# Side-chain chemistry at an antibody interface with a DUF2188 domain-containing protein

The site on this DUF2188 domain-containing protein, from unclassified Betaproteobacteria, posed a mixed chemical problem. A binder had to cover valine, proline and aromatic surfaces while satisfying an acidic loop on one side and an arginine-bearing helix on the other. Burying nonpolar surface is generally favorable, but taking water away from a charged group is costly unless a polar partner replaces it.

Target sequence: MAGSAPLLSVAPTKDGVWQVNERGPSRMAVAYFPSKWGAMRHAVRVAKAKRRCRVAVLEDDGRVRLSRDYDNPDPSEVEIP

Starting antibody Fv: VH: EVQLVESGGGLVKPGGSLKLSCTASGFTISDSTMSWVRQTPEKRLEWVAFIYNSGGYTYYPDTVKGRFTISRDNAENTLYLQMSSLKSEDTAIYYCARFTPSTFRYWGLGTTLTVSS VL: DIQMTQSPSSLSASLGGRVTITCKASQDIHKDLAWYQHKPGKGPRLLIHYADKLQPGIPSRFSGSGSGRDYSFSISNLEPEDVATYYCLQHIVTFSFGAGTKLELK

Backbone model:
Amino acid sequence: MAGSAPLLSVAPTKDGVWQVNERGPSRMAVAYFPSKWGAMRHAVRVAKAKRRCRVAVLEDDGRVRLSRDYDNPDPSEVEIP
Amino acid sequence: EVQLVESGGGLVKPGGSLKLSCTASGFTISDSTMSWVRQTPEKRLEWVAFIYNSGGYTYYPDTVKGRFTISRDNAENTLYLQMSSLKSEDTAIYYCARFTPSTFRYWGLGTTLTVSS
Amino acid sequence: DIQMTQSPSSLSASLGGRVTITCKASQDIHKDLAWYQHKPGKGPRLLIHYADKLQPGIPSRFSGSGSGRDYSFSISNLEPEDVATYYCLQHIVTFSFGAGTKLELK
């Protein structure tokens, strides 16, 4: 799944609003938030609902400030010990 | 100098419709994130609409969703709030506001909507 | 939804005095909080953003502080022009204002 895992980028815009941009093989979506923390909270919630997802927080100039990978196996795919 | 001037307020009966306008100067609305905020007779401030600068991304609280529409006319540098199915609780002073880094920095003087039978 | 509980609802204070207004959020708002002054017939005026950052042109007798869920706003050396209603605003995901504090002079 590495090359096909969705990426959620969290970036500031010129007006100080924050964009969360989802790019993945089956889905592309954009949402806007009035704060960095609100955008981050949304991105993390979306990432935790996916099998695999990367969240990347960007600087004004597009450089990655930080990123985190999420691996959330479906309970039906994981044997209960 | 940023200036926002609201107009179009008035008296409307319940169930009616009204369109508010906000003309901007000192900046370009098409490049800006804009909002409508209202002050109720009880002096509460409530956000009612938000439009991101691309114009394709609009947001509303549940209290007005489906009844209110925020839009803009870039040629006239004007923001709109189309209101329908008006209720008595929509009675308020409506402010046009511009979102800038950190929060709503620029506001108009307001235009008053009264919804009464 | 994030509720903002603003206290007190009204204040009466003397010229030259000091007042403090508080806002408590129902959850951590990470200092994404602003303070506004509002007078009848005018639009709200931004005083403080990011909990404690004074807007350019606002007198230093206005101040803000806080973090997490608990925020305070103070006016020192009260002047007649400070008679107004004051509001906090959080803007994490949506926008919630405190109920307002009406300041009057004795």

All structures and effects on binding described here were computed predictions, and none was measured. Residues are numbered sequentially along each chain.

In the starting design, heavy-chain T33 hydrogen-bonded to target D15 in the acidic loop, while heavy-chain Y52, Y57 and Y59 gathered around target Y32 on a strand. Heavy-chain F99 and light-chain H91 and F95 converged on target P34. Light-chain D32 and I92 bonded to target S35, and light-chain H30 and Q27 reached the target helix at W37 and R41, respectively. This design served as the initial running best.

## 1. Heavy-chain T100S and light-chain F95P

Combining heavy-chain T100S in CDR-H3 with light-chain F95P in CDR-L3 was expected to reduce affinity greatly, and neither mutation was kept. The threonine had only grazed target D15, whereas the phenylalanine had rested against target P34. The mutant could not be placed reliably, so its contacts were unknown. Proline removes the aromatic ring and constrains the backbone, making it the likelier cause, although the mutations were not separated.

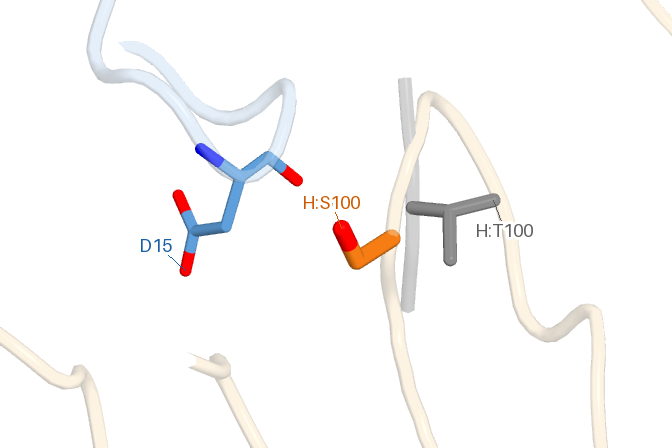
Heavy-chain T100S beside target D15, with the old side chain in gray, the new one in orange and the target in blue. Throughout, dashed lines are the polar contacts of just the one model drawn; a bond that most other predictions lack is treated as absent in the text.

## 2. Heavy-chain F99M

The design with heavy-chain F99M in CDR-H3 scored far below the running best and was dropped. The phenylalanine had bridged target V17 and P34, and no dependable binding arrangement emerged with methionine. Because methionine is also nonpolar, the result suggested that this surface needed the flat, rigid shape of a ring as well as hydrophobicity.

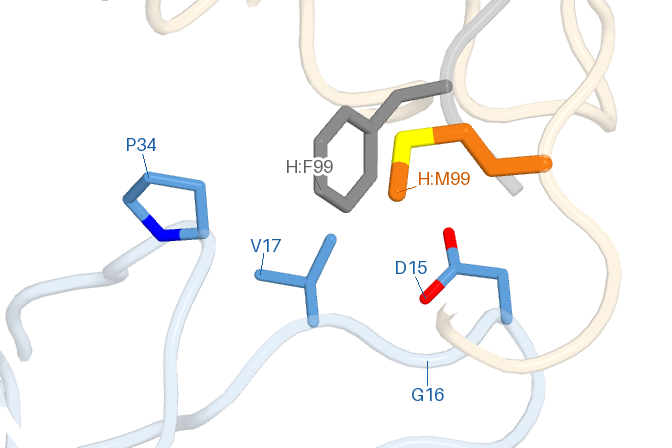
Heavy-chain F99M with target D15, G16, V17 and P34.

## 3. Light-chain F95Q

Light-chain F95Q was predicted to bind much worse, leaving the starting design in place. The mutation put a polar amide where a ring had covered target P34, and the resulting complex was too uncertain to interpret. Proline stacks favorably against aromatic faces, so loss of that pairing could explain both this outcome and that of design 1.

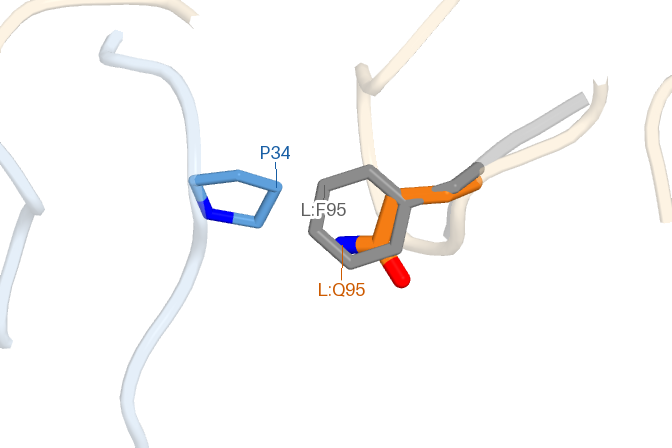
Light-chain F95Q with target P34.

## 4. Light-chain V93Y

Light-chain V93Y in CDR-L3 was expected to enhance affinity, and this design became the running best. Valine had contacted only target F33. Tyrosine preserved that contact and extended to G38 and R41 on the target helix. Glycine leaves room for a ring to approach, and arginine offers a long side chain to lie against, so fuller coverage of the helix was a plausible explanation.

Elsewhere, heavy-chain T100 gained a hydrogen bond to target D15 and heavy-chain D31 a backbone hydrogen bond to target K14, while some packing at target G16 and V17 was lost.

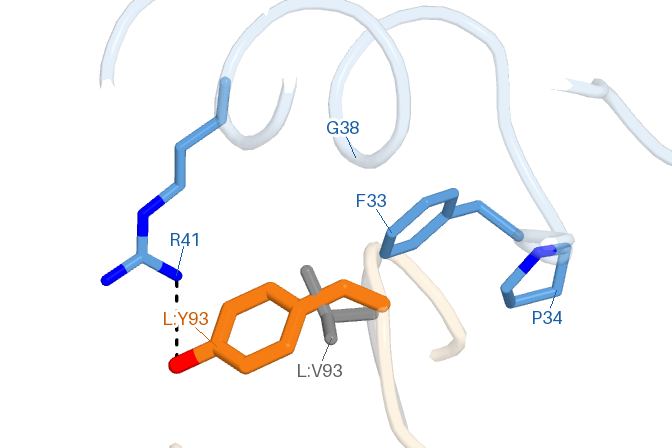
Light-chain V93Y with target F33, P34, G38 and R41.

## 5. Heavy-chain F50Y and light-chain Q27D

With heavy-chain F50Y in CDR-H2 and light-chain Q27D in CDR-L1, the design scored about level with the running best and was not carried forward. The heavy-chain ring remained peripheral, brushing target V17 and now also P34. The aspartate formed a salt bridge with target R41, which the glutamine had only skimmed in the running best. Exposed salt bridges often repay little more than their desolvation cost, and the loss of heavy-chain contacts with target K14 and D15 may also have offset any gain.

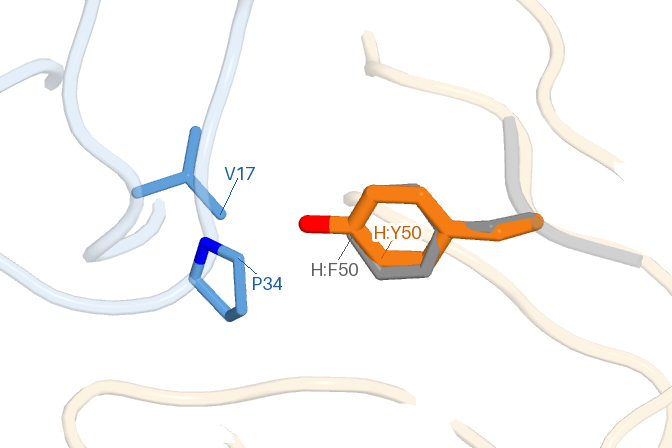
Heavy-chain F50Y with target V17 and P34.

## 6. Heavy-chain F99N and T100R

The neighboring CDR-H3 mutations, heavy-chain F99N and T100R, were expected to hurt severely and were discarded. The phenylalanine had covered target V17 and P34, and the threonine had hydrogen-bonded to target D15. Arginine can in principle pair with aspartate, but no trustworthy structure was available to show this. Given design 2, removal of the ring may have been enough to cause the decline.

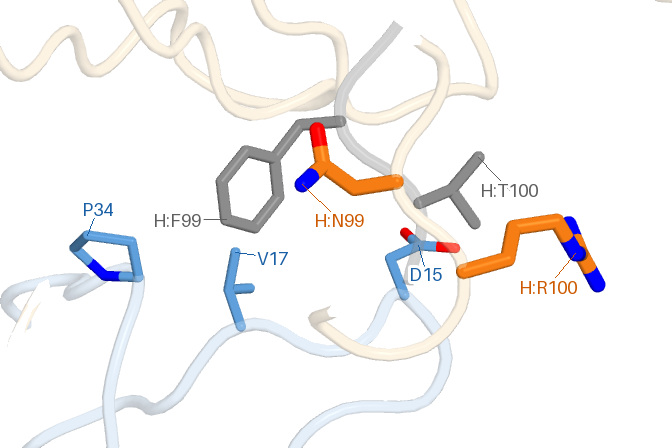
Heavy-chain F99N and T100R with target D15, V17 and P34.

## 7. Light-chain D32N

The design carrying light-chain D32N in CDR-L1 was expected to be a much weaker binder and was set aside. The aspartate had lain against target S35 and hydrogen-bonded to it; the mutant's placement was uncertain. Asparagine has nearly the same size and can still form hydrogen bonds, which pointed to the missing negative charge. That charge may have complemented the basic target helix beginning at K36, although no salt bridge had been seen.

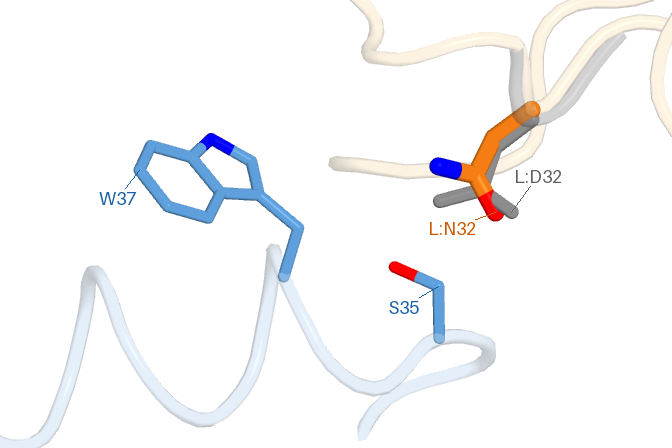
Light-chain D32N, superimposed on the earlier design's pose, with target S35 and W37.

## 8. Light-chain Q27V and F95I

Light-chain Q27V and F95I together scored far below the running best and were not retained. Valine lost the glutamine's marginal contact with target R41, and isoleucine failed to maintain the ring's contact with target P34. Heavy-chain contacts also shifted, including loss of the bond from heavy-chain Y52 to target T13. Although the mutations were not isolated, the result agreed with designs 1 and 3 in suggesting that target P34 favored an aromatic partner, even over another hydrophobic one.

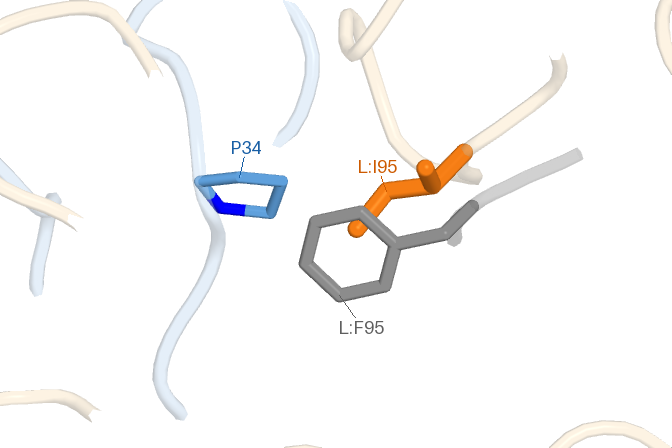
Light-chain F95I with target P34.

## 9. Heavy-chain Y59K and light-chain H91Q

Heavy-chain Y59K in CDR-H2 and light-chain H91Q in CDR-L3 gave a design predicted to bind better, and both joined the running best. Lysine preserved the tyrosine's hydrogen bond to the backbone of target Y32 but gave up packing against that residue. Glutamine lay against target P34 as histidine had. Nearby, heavy-chain Y57 shifted from target V30 to A31, and farther off heavy-chain D31 lost its bond to target K14. These contacts did not clearly explain the gain, and neither mutation could be credited alone.

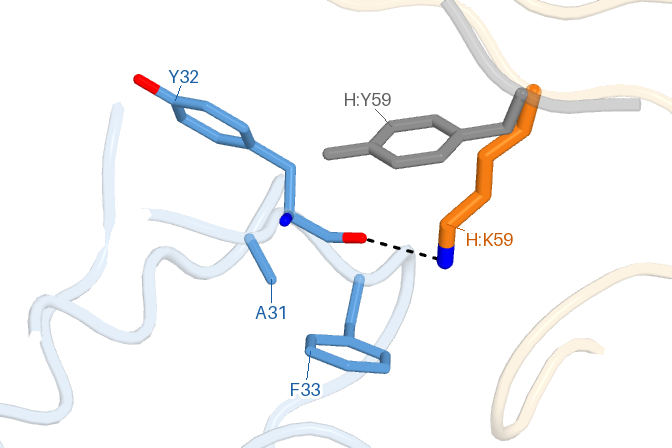
Heavy-chain Y59K with target A31, Y32 and F33.

## 10. Light-chain D32E and I92F

Light-chain D32E in CDR-L1 and I92F in CDR-L3 were jointly expected to help, and the design became the running best. Phenylalanine kept the isoleucine's backbone hydrogen bond to target S35 and widened its packing from target W37 to include G38 and R41. Glutamate still touched target S35 but no longer hydrogen-bonded to it. Light-chain H30 switched its hydrogen bond from target W37 to R41, while light-chain Y93 lost its own bond to that arginine.

Broader aromatic coverage of the helix may have contributed, as proposed for design 4. Read alongside design 7, the result also suggested that charge mattered more than the hydrogen bond at light-chain position 32, although neither mutation was tested alone.

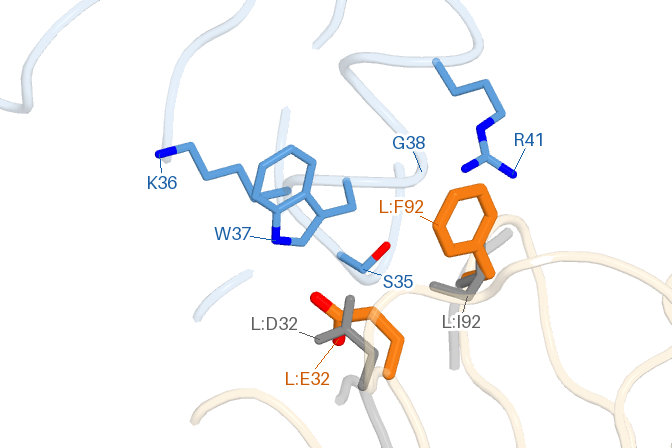
Light-chain I92F and D32E with target S35, K36, W37, G38 and R41.

## 11. Heavy-chain P101M

Heavy-chain P101M in CDR-H3 left predicted affinity essentially unchanged and was not adopted. Proline had made only glancing contact with target D15, whereas methionine, which has the backbone NH that proline lacks, formed a main-chain hydrogen bond with that residue's backbone. Heavy-chain T100 simultaneously lost its packing against target D15, so the loop appeared to have traded one interaction for another.

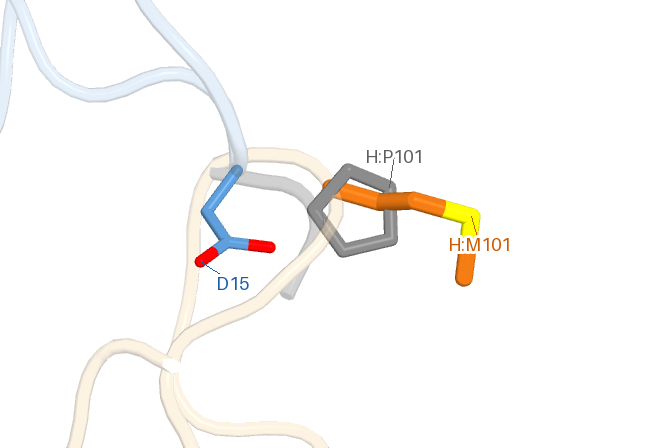
Heavy-chain P101M with target D15.

## 12. Heavy-chain D31E and Y52S

A weaker binder was expected from heavy-chain D31E in CDR-H1 combined with Y52S in CDR-H2, and the running best stood. The aspartate's backbone hydrogen bond to target K14, present again in the running best, gave way to a faint contact with target D15. The tyrosine had bonded to target T13 and spanned T13, V17 and Y32, of which serine reached only Y32. Heavy-chain K59 also lost its bond to the target backbone. Shrinking the ring probably left the strands less well covered, but a contribution from the glutamate could not be excluded.

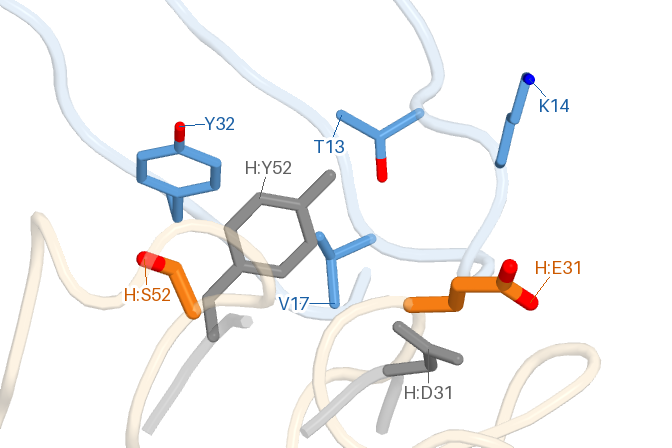
Heavy-chain Y52S and D31E with target T13, K14, V17 and Y32.

## 13. Heavy-chain S32D and S102T

Heavy-chain S32D in CDR-H1 and S102T in CDR-H3 were expected to reduce affinity sharply, and both were dropped. Heavy-chain position 32 stayed at the fringe of target D15. Heavy-chain S102 had shared a backbone-to-backbone hydrogen bond with target D15, but threonine merely grazed target G16. Bonds from heavy-chain T100 to target D15 and heavy-chain Y52 to target T13 also disappeared. Repulsion between the aspartates, distortion of the loop by the branched threonine, or both could have been responsible.

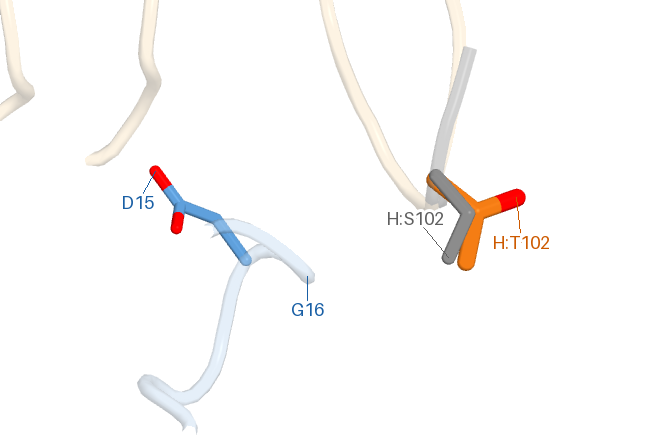
Heavy-chain S102T with target D15 and G16.

## 14. Heavy-chain N53S and Y57T

The CDR-H2 pair of heavy-chain N53S and Y57T was predicted to bind worse and was not kept. Serine exchanged the asparagine's contact with target K14 for packing and a hydrogen bond at target D15, while heavy-chain T100 lost its bond there. Threonine still met target Y32 but, unlike tyrosine, missed A31. The hydrogen bond of heavy-chain Y52 moved from target T13 to the backbone of target Y32. The rearranged polar contacts apparently did not compensate for the reduced coverage.

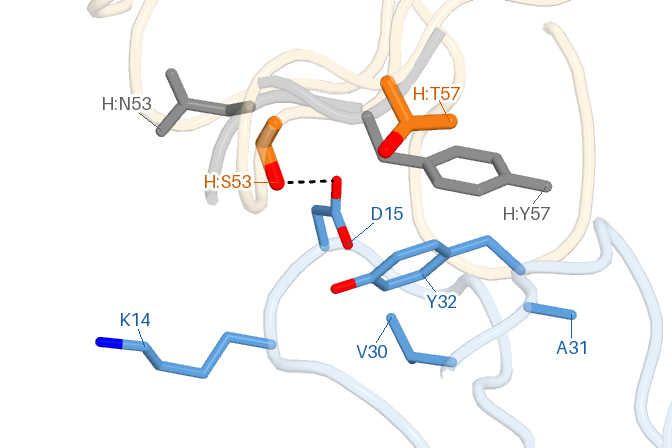
Heavy-chain Y57T and N53S with target K14, D15, V30, A31 and Y32.

## 15. Heavy-chain Y57F

Heavy-chain Y57F scored on a par with the running best, which was retained. Phenylalanine lay against target A31 and Y32 just as tyrosine had. The hydroxyl therefore seemed dispensable, with the ring supplying the useful contact.

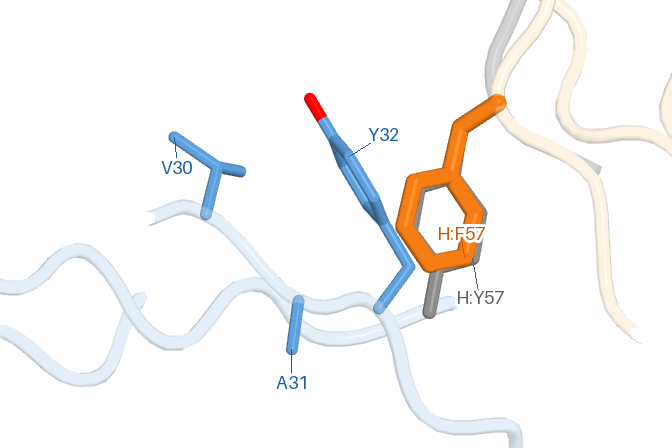
Heavy-chain Y57F with target V30, A31 and Y32.

## The final design

Design 10 was the best overall and was predicted to bind far better than the starting Fv, with a confidently modelled interface. It carried heavy-chain Y59K and light-chain D32E, H91Q, I92F and V93Y.

Final sequence: VH: EVQLVESGGGLVKPGGSLKLSCTASGFTISDSTMSWVRQTPEKRLEWVAFIYNSGGYTKYPDTVKGRFTISRDNAENTLYLQMSSLKSEDTAIYYCARFTPSTFRYWGLGTTLTVSS VL: DIQMTQSPSSLSASLGGRVTITCKASQDIHKELAWYQHKPGKGPRLLIHYADKLQPGIPSRFSGSGSGRDYSFSISNLEPEDVATYYCLQQFYTFSFGAGTKLELK

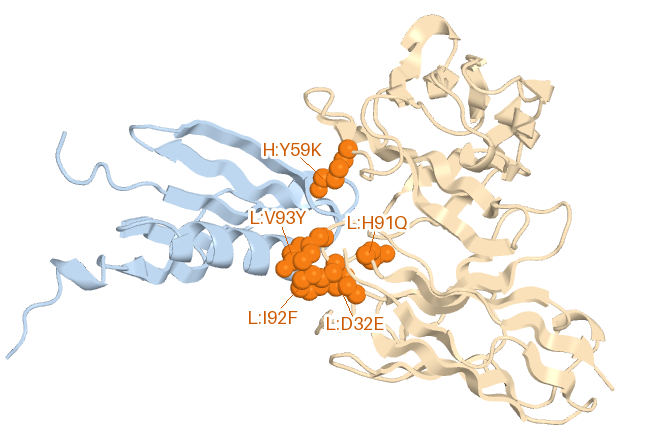
The final complex, with the target in pale blue, the binder in pale orange and side chains that differ from the start as orange spheres.

## What the target favored in a binder

The predictions favored an aromatic center around target V17 and P34, supplied by phenylalanines at heavy-chain position 99 and light-chain position 95. Every design that replaced either scored far lower, whether the substitute was polar or aliphatic. Rings were also favored at light-chain positions 92 and 93, which together covered target F33, W37, G38 and R41, with the tyrosine hydrogen-bonding to target R45. Only the tyrosine's benefit was isolated. Along the target strands, the preferred designs kept tyrosine at heavy-chain position 52 and either tyrosine or phenylalanine at heavy-chain position 57.

At the polar edges, the predictions favored an acidic side chain at light-chain position 32, beside target S35, and intact hydrogen bonds from heavy-chain T33, T100 and S102 to target D15. Heavy-chain K59 and light-chain Q91 were favored as a pair, for reasons that remained unclear.

The changes to avoid were removing the central rings, neutralizing the light-chain acid and, on evidence from paired mutations, shrinking heavy-chain Y52 or Y57 or adding negative charge and branching near target D15. A new salt bridge or hydrogen bond brought no predicted advantage in the designs that traded other contacts for it, whereas wider aromatic coverage of the helix accompanied higher predicted affinity.